Q: The target is a carrier domain-containing protein from Streptomyces sp. CB02959.

Target sequence: MNSVEDLCGVIGGKITWGRGEDPQQLTADTPLLEMGLLDSLAIMEIISALANEHDVELPDTEVVAANFRTPKALWAVIEGLSAGARK

Starting antibody Fv, numbered sequentially along each chain: VH: QVQLQQSGAELVRPGTSVKISCKASGYTYNLYIFGWVKQRPGHGLEWIGDIDVFLEKANYNEKFKGKATLTADTSSSTAYMQLSSLTSEDSAVYFCATRSLNSLYWGQGTTLTVSS VL: DIQMTQSSSSFSVSLGDRTTITCKASEDINNRLAWFQQKPGNAPRLLISGASNLQTGVPSRFSGSGSGKDYTLSITSLQTEDVATYYCQQYYDKIYTFGGGTKLEIK

This is the structural model for those sequences.
């Protein structure tokens, strides 16, 4: 996991894209919760994919709604786990 | 495994309200979405709405806005549906359901009878 | 709302036969389609999600197919325990809707 764009790919892959929703418009600033793109099941799937497929284990304390508001918000948490390390 | 236990059958008069509960057990996270479904004899299944406990957000079928109010209590892992201004059209079996990563779990159903 | 139509409300089939149940959406739902089985006195049971993804513990004689607006549930080699009502449901819109159901009976 090397960029917020990589994270957008993971997030987009776990959204059940519904009526009027376009996967191509997902960016680092997309208001995922406000637009109703994520629900608790999608969040659980993102957490699982990060742990199992990308070796990113979110601490339980970071599993809060604020950190899933945008891809950029979640990326900041992931960067903090790797503090000072190039990944 | 997750199990959902709904409150018991209700016999109520028209014009009153009722609150049906759905308690989850075997759950280790607060990442719940509780859905609610109405089934009248001969009418099949209707989706009423759902409530996301983690996000504190409910979505309603427009047909049930003003009729149903969905709430949840995270400390007890319990979802609630209040039905207001009851009429005979509200007589039905009501199911709650929740998803996990690999499964969909259903409550046993709550029979509501609205009788004059 | 997206309307889901199951054209047959019931039909009788013989044990061991292949049976198909159809479901039509009022608009393209991009395979966001689930199939449920319900027996009298019980809650519905999810059989298939994503139009074709068989759920764990569901017998392999069940399968789903289709795309766009048109979807099919197939049951090969019908068994006595398959006597039930089958519902399709779309989850493409945030407000889910069910088909009217198709009841299978044994001849």
């Amino acid at each position: 996991m090397n960029s917020v764009e990589d994270l957008c790919g993971v997030i987009g892959g776990k959204i059940t894209w519904g009526r009027g929703e376009d996967p191509q418009q997902l960016t680092a600033d997309t208001p995922l919760l406000e637009m109703g793109l994520l629900d608790s099941l999608a969040i659980m799937e993102i957490i699982s994919a990060l742990a199992n497929e990308h070796d990113v284990e979110l601490p339980d304390t970071e599993v809060v709604a604020a950190n899933f508001r945008t891809p950029k918000a979640l990326w900041a948490v992931i960067e903090g786990l790797s503090a000072g390390a190039r990944k | 495994q997750v199990q959902l236990q709904q409150s018991g059958a209700e016999l109520v008069r028209p014009g009153t309200s009722v609150k049906i509960s759905c308690k989850a057990s075997g759950y280790t996270y607060n990442l719940y979405i509780f859905g609610w479904v109405k089934q009248r004899p001969g009418h099949g299944l209707e989706w009423i709405g759902d409530i996301d406990v983690f996000l504190e957000k409910a979505n309603y079928n427009e047909k049930f806005k003003g009729k149903a109010t969905l709430t949840a209590d995270t400390s007890s892992s319990t979802a609630y549906m209040q039905l207001s201004s009851l009429t005979s059209e509200d007589s039905a079996v009501y199911f709650c359901a929740t998803r996990s990563l690999n499964s969909l779990y259903w409550g046993q159903g709550t029979t509501l009878t609205v009788s004059s | 709302d997206i309307q889901m139509t199951q054209s047959s409300s019931s039909f009788s089939v013989s044990l061991g036969d292949r049976t198909t149940i159809t479901c039509k959406a009022s608009e393209d739902i991009n395979n966001r389609l689930a199939w449920f089985q319900q027996k009298p006195g019980n809650a519905p049971r999810l059989l298939i999600s994503g139009a074709s993804n068989l759920q764990t513990g569901v017998p392999s004689r069940f399968s789903g197919s289709g795309s766009g607006k048109d979807y099919t549930l197939s049951i090969t080699s019908l068994q006595t325990e398959d006597v039930a009502t089958y519902y399709c449901q779309q989850y493409y819109d945030k407000i889910y809707t069910f088909g009217g159901g198709t009841k299978l009976e044994i001849k």

A: Every structure and binding outcome here comes from computation rather than experiment.

Q: Is the binder worse after heavy Tyr32Ala/Ser100Thr?

A: No, it is predicted to bind better. Heavy Tyr32 only grazes target Ser40, while alanine also brushes Met44. Heavy Thr100 lightly touches target Leu41, where serine has no steady contact. Such faint contacts hardly explain the gain, but both mutations enter the parent sequence, the best design so far.

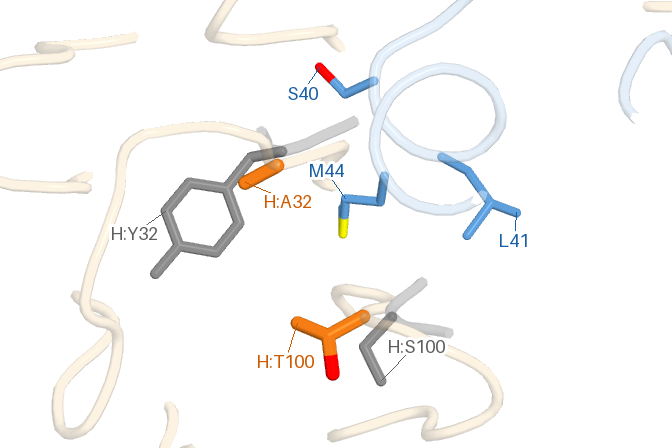
Heavy Tyr32Ala/Ser100Thr near target Ser40, Leu41 and Met44, with old side chains gray, new ones orange and target residues blue. Here and below, any dashes link polar atoms that lie close in one sampled model; only those that persist from model to model count as bonds in the text.

Q: Does heavy Tyr27Leu/Leu101Trp retain less affinity than the parent sequence?

A: No, its predicted affinity is about the same. Heavy Trp101 keeps leucine's contact with target Met44 but loses Glu45. Heavy position 27 stops brushing target Met44, while heavy Thr28 and Tyr29 settle against it. These changes may offset each other, and neither mutation is kept.

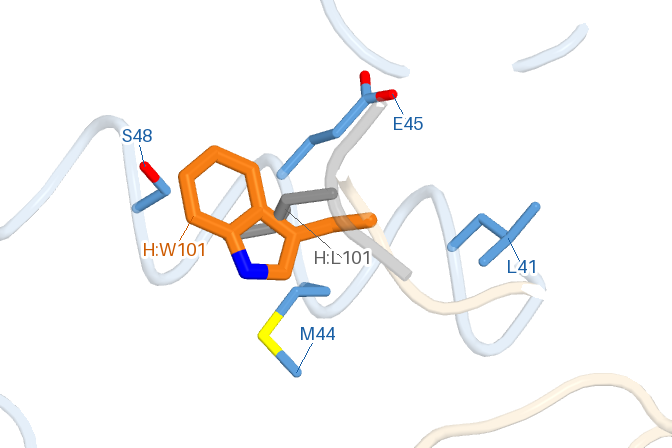
Heavy Leu101Trp near target Met44 and Glu45.

Q: Any binding penalty from heavy Leu101Arg with light Tyr92Trp?

A: None; it's a predicted bonus, and both are kept. Heavy Arg101 gives up target Met44 but stays against Glu45, whose charge it complements. Light Trp92 lies against target Gly18 and Arg19, as tyrosine does, and adds a backbone hydrogen bond to Arg19. Either mutation could contribute.

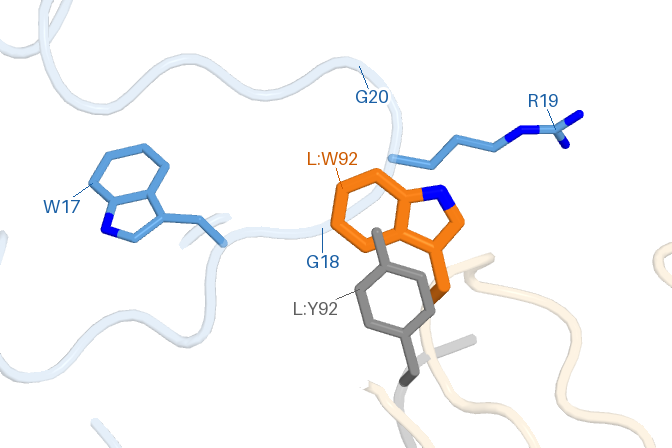
Light Tyr92Trp near target Gly18 and Arg19.

Q: Is binding worse after heavy Phe54Leu with light Lys94Phe?

A: Yes, modelled binding is worse, so both are dropped. Heavy Phe54 spans target Ile43, Val63, Val64 and Ala65, a nonpolar patch of which leucine reaches only Val64. Light Phe94 loses lysine's salt bridge to target Glu21 and hydrogen bond to the Gly36 backbone. Both losses plausibly matter.

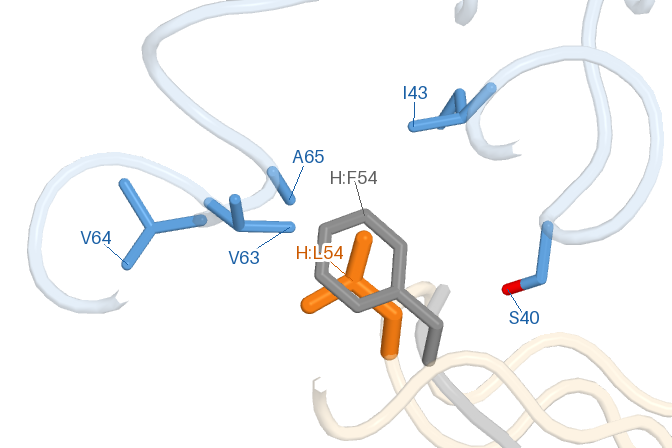
Heavy Phe54Leu near target Ile43, Val63, Val64 and Ala65.

Q: Does heavy Asp52Ser with light Arg32Leu retain less affinity?

A: Yes, far less by prediction, and the parent sequence stands. Heavy Asp52 hydrogen-bonds to both the backbone and side chain of target Ser40, which the shorter serine scarcely reaches. Light Leu32 touches target Thr16 but lacks arginine's hydrogen bond to the Trp17 backbone. The missing polar bonds are the likely cost.

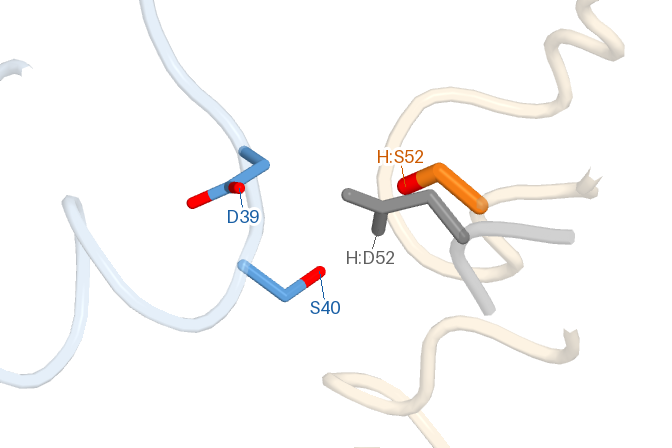
Heavy Asp52Ser near target Asp39 and Ser40.

Q: Any penalty from heavy Leu55Ile with light Asp93Ser?

A: Yes, a computed penalty, so neither stays. Heavy Ile55 keeps leucine's contact with target Asp39 but loses Leu33. Light Ser93 forfeits the salt bridge to target Arg19, and the hydrogen bonds from light Arg32 and Trp92 also disappear, suggesting a looser hold on that target loop.

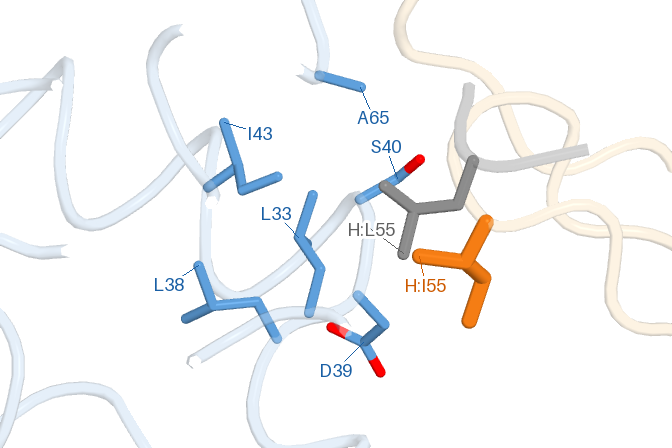
Heavy Leu55Ile near target Leu33 and Asp39.

Q: Is the binder worse after light Asp93Ser/Lys94Thr?

A: Yes, it is expected to bind worse, and both are discarded. Light Ser93 still touches target Arg19, without the salt bridge, while light Thr94 loses target Glu21 and Gly36. Small neutral side chains seem a poor substitute for charges matched to the target's.

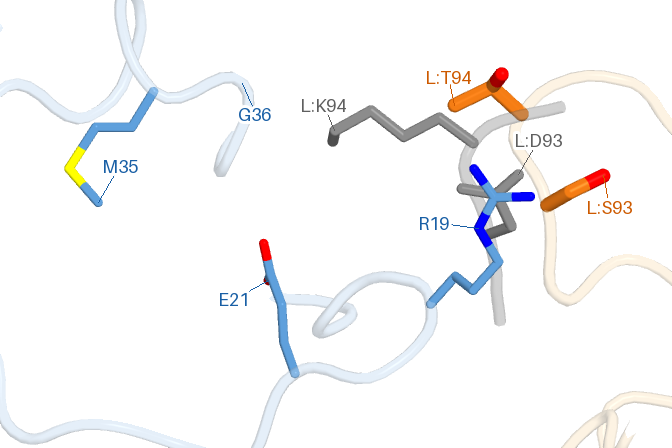
Light Asp93Ser/Lys94Thr near target Arg19, Glu21 and Gly36.

Q: Does heavy Leu55Lys with light Lys94Tyr retain less affinity?

A: Yes, predicted affinity falls sharply, so neither is kept. Heavy Lys55 stays against target Asp39 but loses the nonpolar Leu33. Light Tyr94 trades the bonds to target Glu21 and Gly36 for a glancing touch on Thr16. The binder also shifts on the target, making the loss hard to assign.

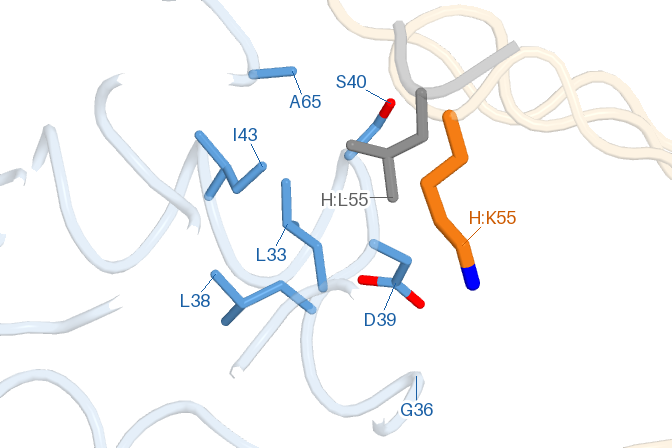
Heavy Leu55Lys near target Leu33 and Asp39.

Q: Any penalty from heavy Tyr29Phe/Asn102Thr?

A: None; predicted binding improves, and both join the parent sequence. Neither position steadily contacts the target before or after, so the effect is presumably indirect. At target Ser40, heavy Leu31 exchanges packing for a hydrogen bond through its own backbone, and heavy Phe54 gains contact.

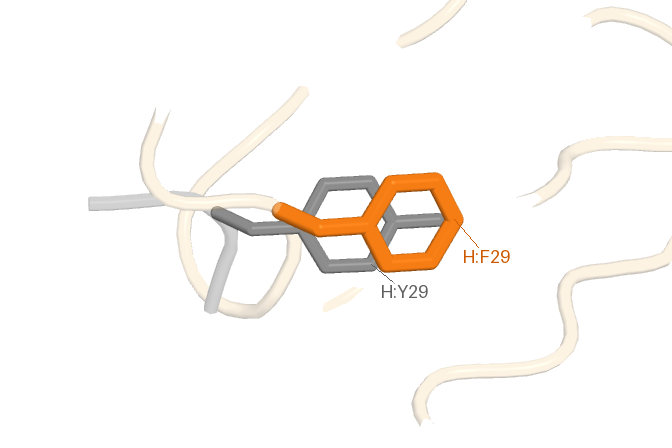
Heavy Tyr29Phe, with no target residue near enough to draw.

Q: Is binding worse after heavy Leu31Phe/Arg99Lys?

A: No, modelled binding is better, and both carry forward. Heavy Phe31 keeps the bond to target Ser40 and contact with Met44, and also reaches Val63. Heavy Lys99 rests against target Leu41 as arginine does. The ring's wider nonpolar coverage may explain the gain, though this trial doesn't isolate it.

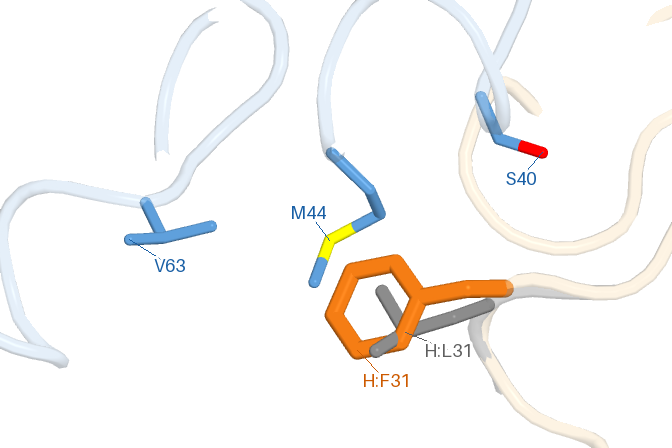
Heavy Leu31Phe near target Ser40, Met44 and Val63.

Q: Does heavy Arg101Leu with light Trp92Tyr retain less affinity?

A: No, about the same is predicted, so the parent sequence stands. Heavy Leu101 loses the salt bridge to target Glu45 but adds contact with Leu41 and Met44. Light Tyr92 preserves tryptophan's contacts and backbone bond. This undoes an earlier favorable pair at no clear cost, so its benefit may depend on the surrounding sequence.

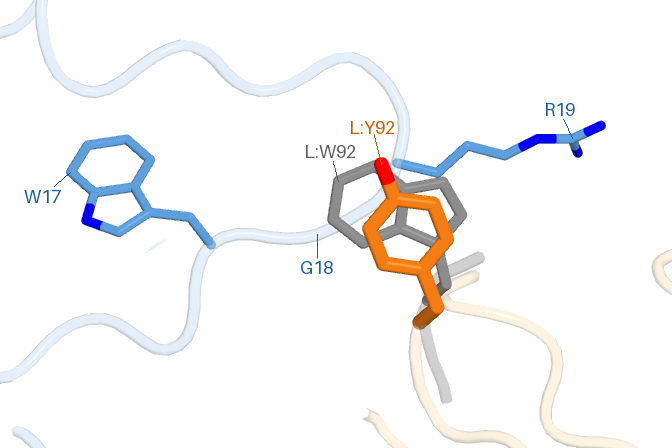
Light Trp92Tyr near target Trp17, Gly18 and Arg19.

Q: Any penalty from heavy Thr102Asp with light Trp92Tyr?

A: None is predicted, and no bonus either, so neither is adopted. Heavy position 102 has no steady target partner either way, and light Tyr92 again takes tryptophan's place against target Gly18 and Arg19.

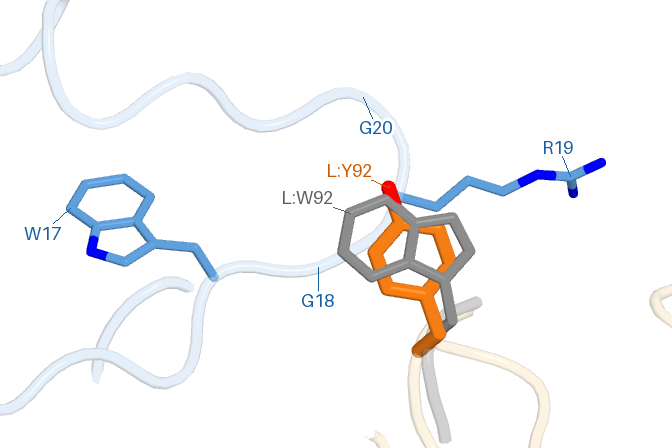
Light Trp92Tyr beside target Trp17 through Gly20.

Q: Is the binder worse after heavy Phe31Gln with light Trp92Gln?

A: Yes, it is predicted to bind far worse, and both are dropped. Heavy Gln31 keeps target Ser40 and Met44 but loses Val63. Light Gln92 only skims target Gly18 and Arg19, without the backbone bond, and light Arg32 loses its bond to target Trp17. Flexible, polar glutamine probably cannot replace a ring's broad face at one or both sites.

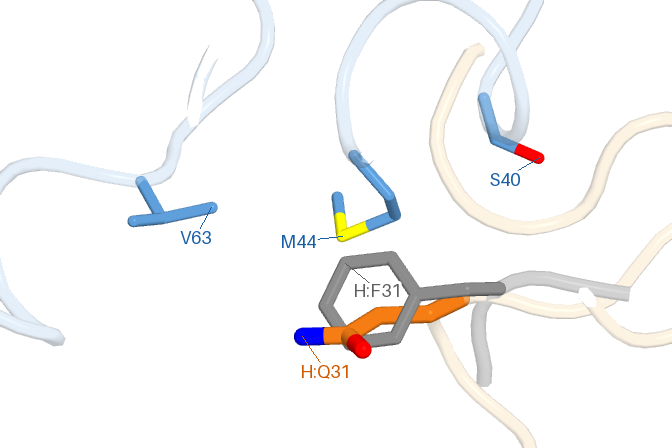
Heavy Phe31Gln near target Ser40, Met44 and Val63.

Q: Does heavy Arg101Leu with light Arg32Gln retain less affinity?

A: No, computed affinity is about level, leaving the parent sequence unchanged. Heavy Leu101 again swaps a salt bridge for nonpolar contact. Light Gln32 loses target Thr16 but preserves the hydrogen bond to the Trp17 backbone, perhaps the more useful part of arginine's role.

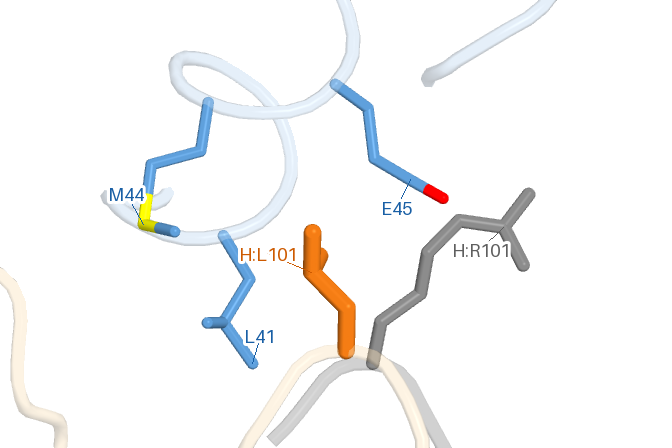
Heavy Arg101Leu near target Leu41, Met44 and Glu45.

Q: Any penalty from light Asn30Arg/Trp92Tyr?

A: Neither penalty nor bonus is predicted, and the pair is set aside. Like asparagine, light Arg30 finds no lasting target contact, while light Tyr92 maintains the interactions with target Gly18 and Arg19.

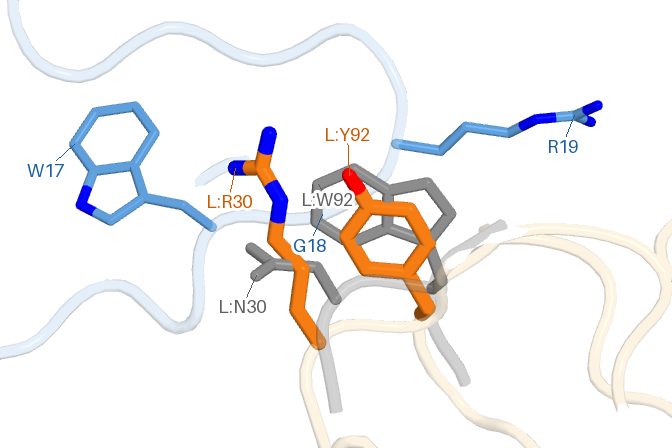
Light Asn30Arg/Trp92Tyr, shown with target Trp17, Gly18 and Arg19.

Q: Is binding worse after heavy Thr100Ser with light Trp92Tyr?

A: No, modelled binding is about the same, so nothing changes. Heavy Ser100 grazes target Leu41 as threonine does, and light Tyr92 keeps tryptophan's contacts. This hints that heavy Tyr32Ala matters more in the first trial, although the background differs.

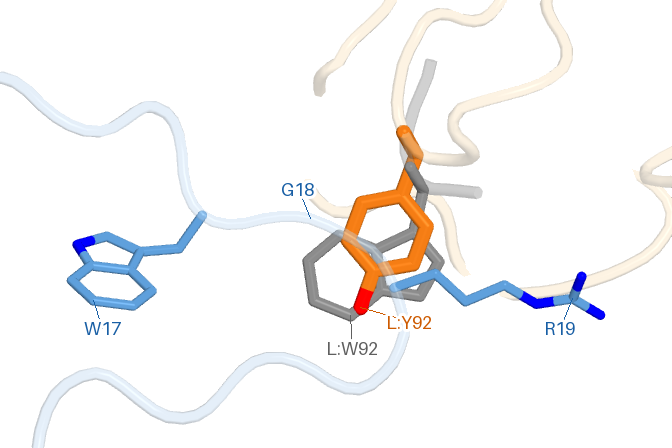
Light Trp92Tyr beside target Trp17, Gly18 and Arg19.

Q: Does heavy Ala58Thr with light Asn30Arg retain less affinity?

A: No, it is expected to retain about as much, and neither is kept. Neither position steadily touches the target before or after. Heavy Phe31 loses its bond to target Ser40 and heavy Phe54 its contact there, with no evident cost.

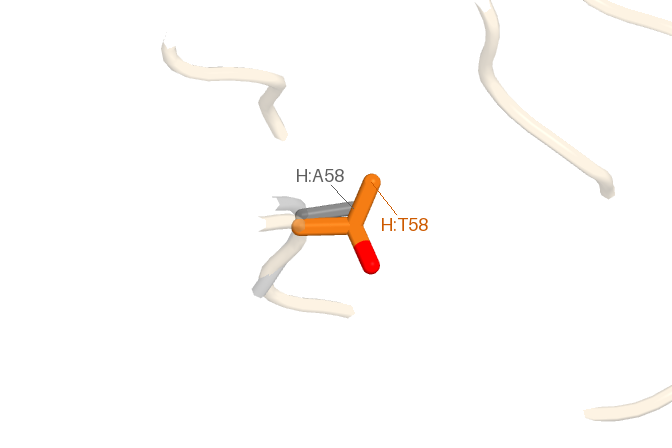
Heavy Ala58Thr, with no target residue near enough to draw.

Q: Any penalty from heavy Arg101Lys with light Glu27Asp?

A: None in the prediction, and no bonus, so the parent sequence stays. Heavy Lys101 only brushes target Leu41 and Glu45, again suggesting that arginine's salt bridge is dispensable. Light Asp27 keeps glutamate's charge and its salt bridge to target Arg19.

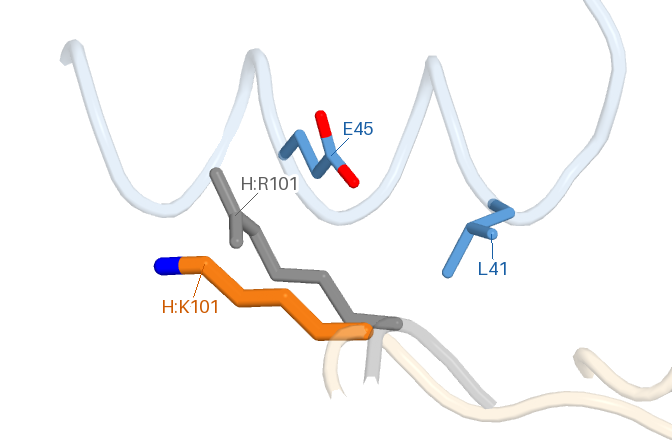
Heavy Arg101Lys near target Leu41 and Glu45.

Q: Which design is best overall?

A: The one carrying heavy Tyr29Phe/Leu31Phe/Tyr32Ala/Arg99Lys/Ser100Thr/Leu101Arg/Asn102Thr and light Tyr92Trp. It is predicted to bind far better than the start, with a confidently modelled interface.

Final sequence: VH: QVQLQQSGAELVRPGTSVKISCKASGYTFNFAIFGWVKQRPGHGLEWIGDIDVFLEKANYNEKFKGKATLTADTSSSTAYMQLSSLTSEDSAVYFCATKTRTSLYWGQGTTLTVSS VL: DIQMTQSSSSFSVSLGDRTTITCKASEDINNRLAWFQQKPGNAPRLLISGASNLQTGVPSRFSGSGSGKDYTLSITSLQTEDVATYYCQQYWDKIYTFGGGTKLEIK

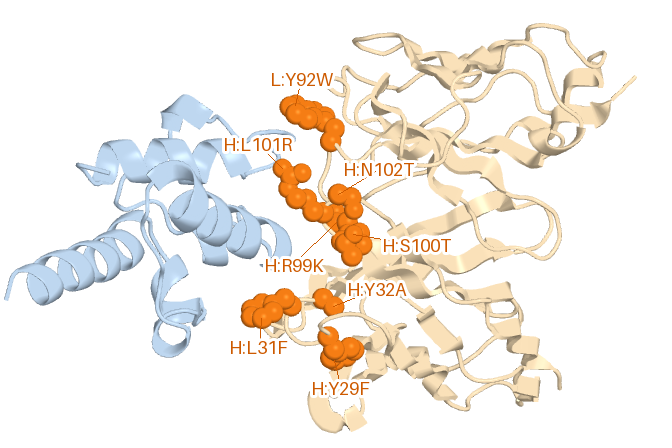
The final complex, with the target pale blue, the binder pale orange and side chains that differ from the start as orange spheres.

Q: What does this target want from a binder?

A: Because the mutations come in pairs, individual roles are inferred. On the heavy chain, the predictions favor Asp52 hydrogen-bonding to target Ser40, with nonpolar side chains around it. Heavy Phe31 covers target Met44 and Val63, heavy Phe54 spans target Ile43 and Val63 through Ala65, and heavy Leu55 meets target Leu33. Heavy Ile33 and Lys99 both lie against target Leu41.

On the light chain, they favor tryptophan or tyrosine at 92 against target Gly18 and Arg19, and a hydrogen-bond donor at 32 for the target Trp17 backbone. Charges are best matched, with acids at light 27 and 93 for target Arg19, and light Lys94 for target Glu21.

Heavy 101 tolerates either basic or nonpolar side chains. The predictions disfavor variants that remove the charges at light 93 and 94, shorten heavy Asp52, lose the reach of heavy Phe54 or Leu55, or put glutamine in place of the rings at heavy 31 and light 92.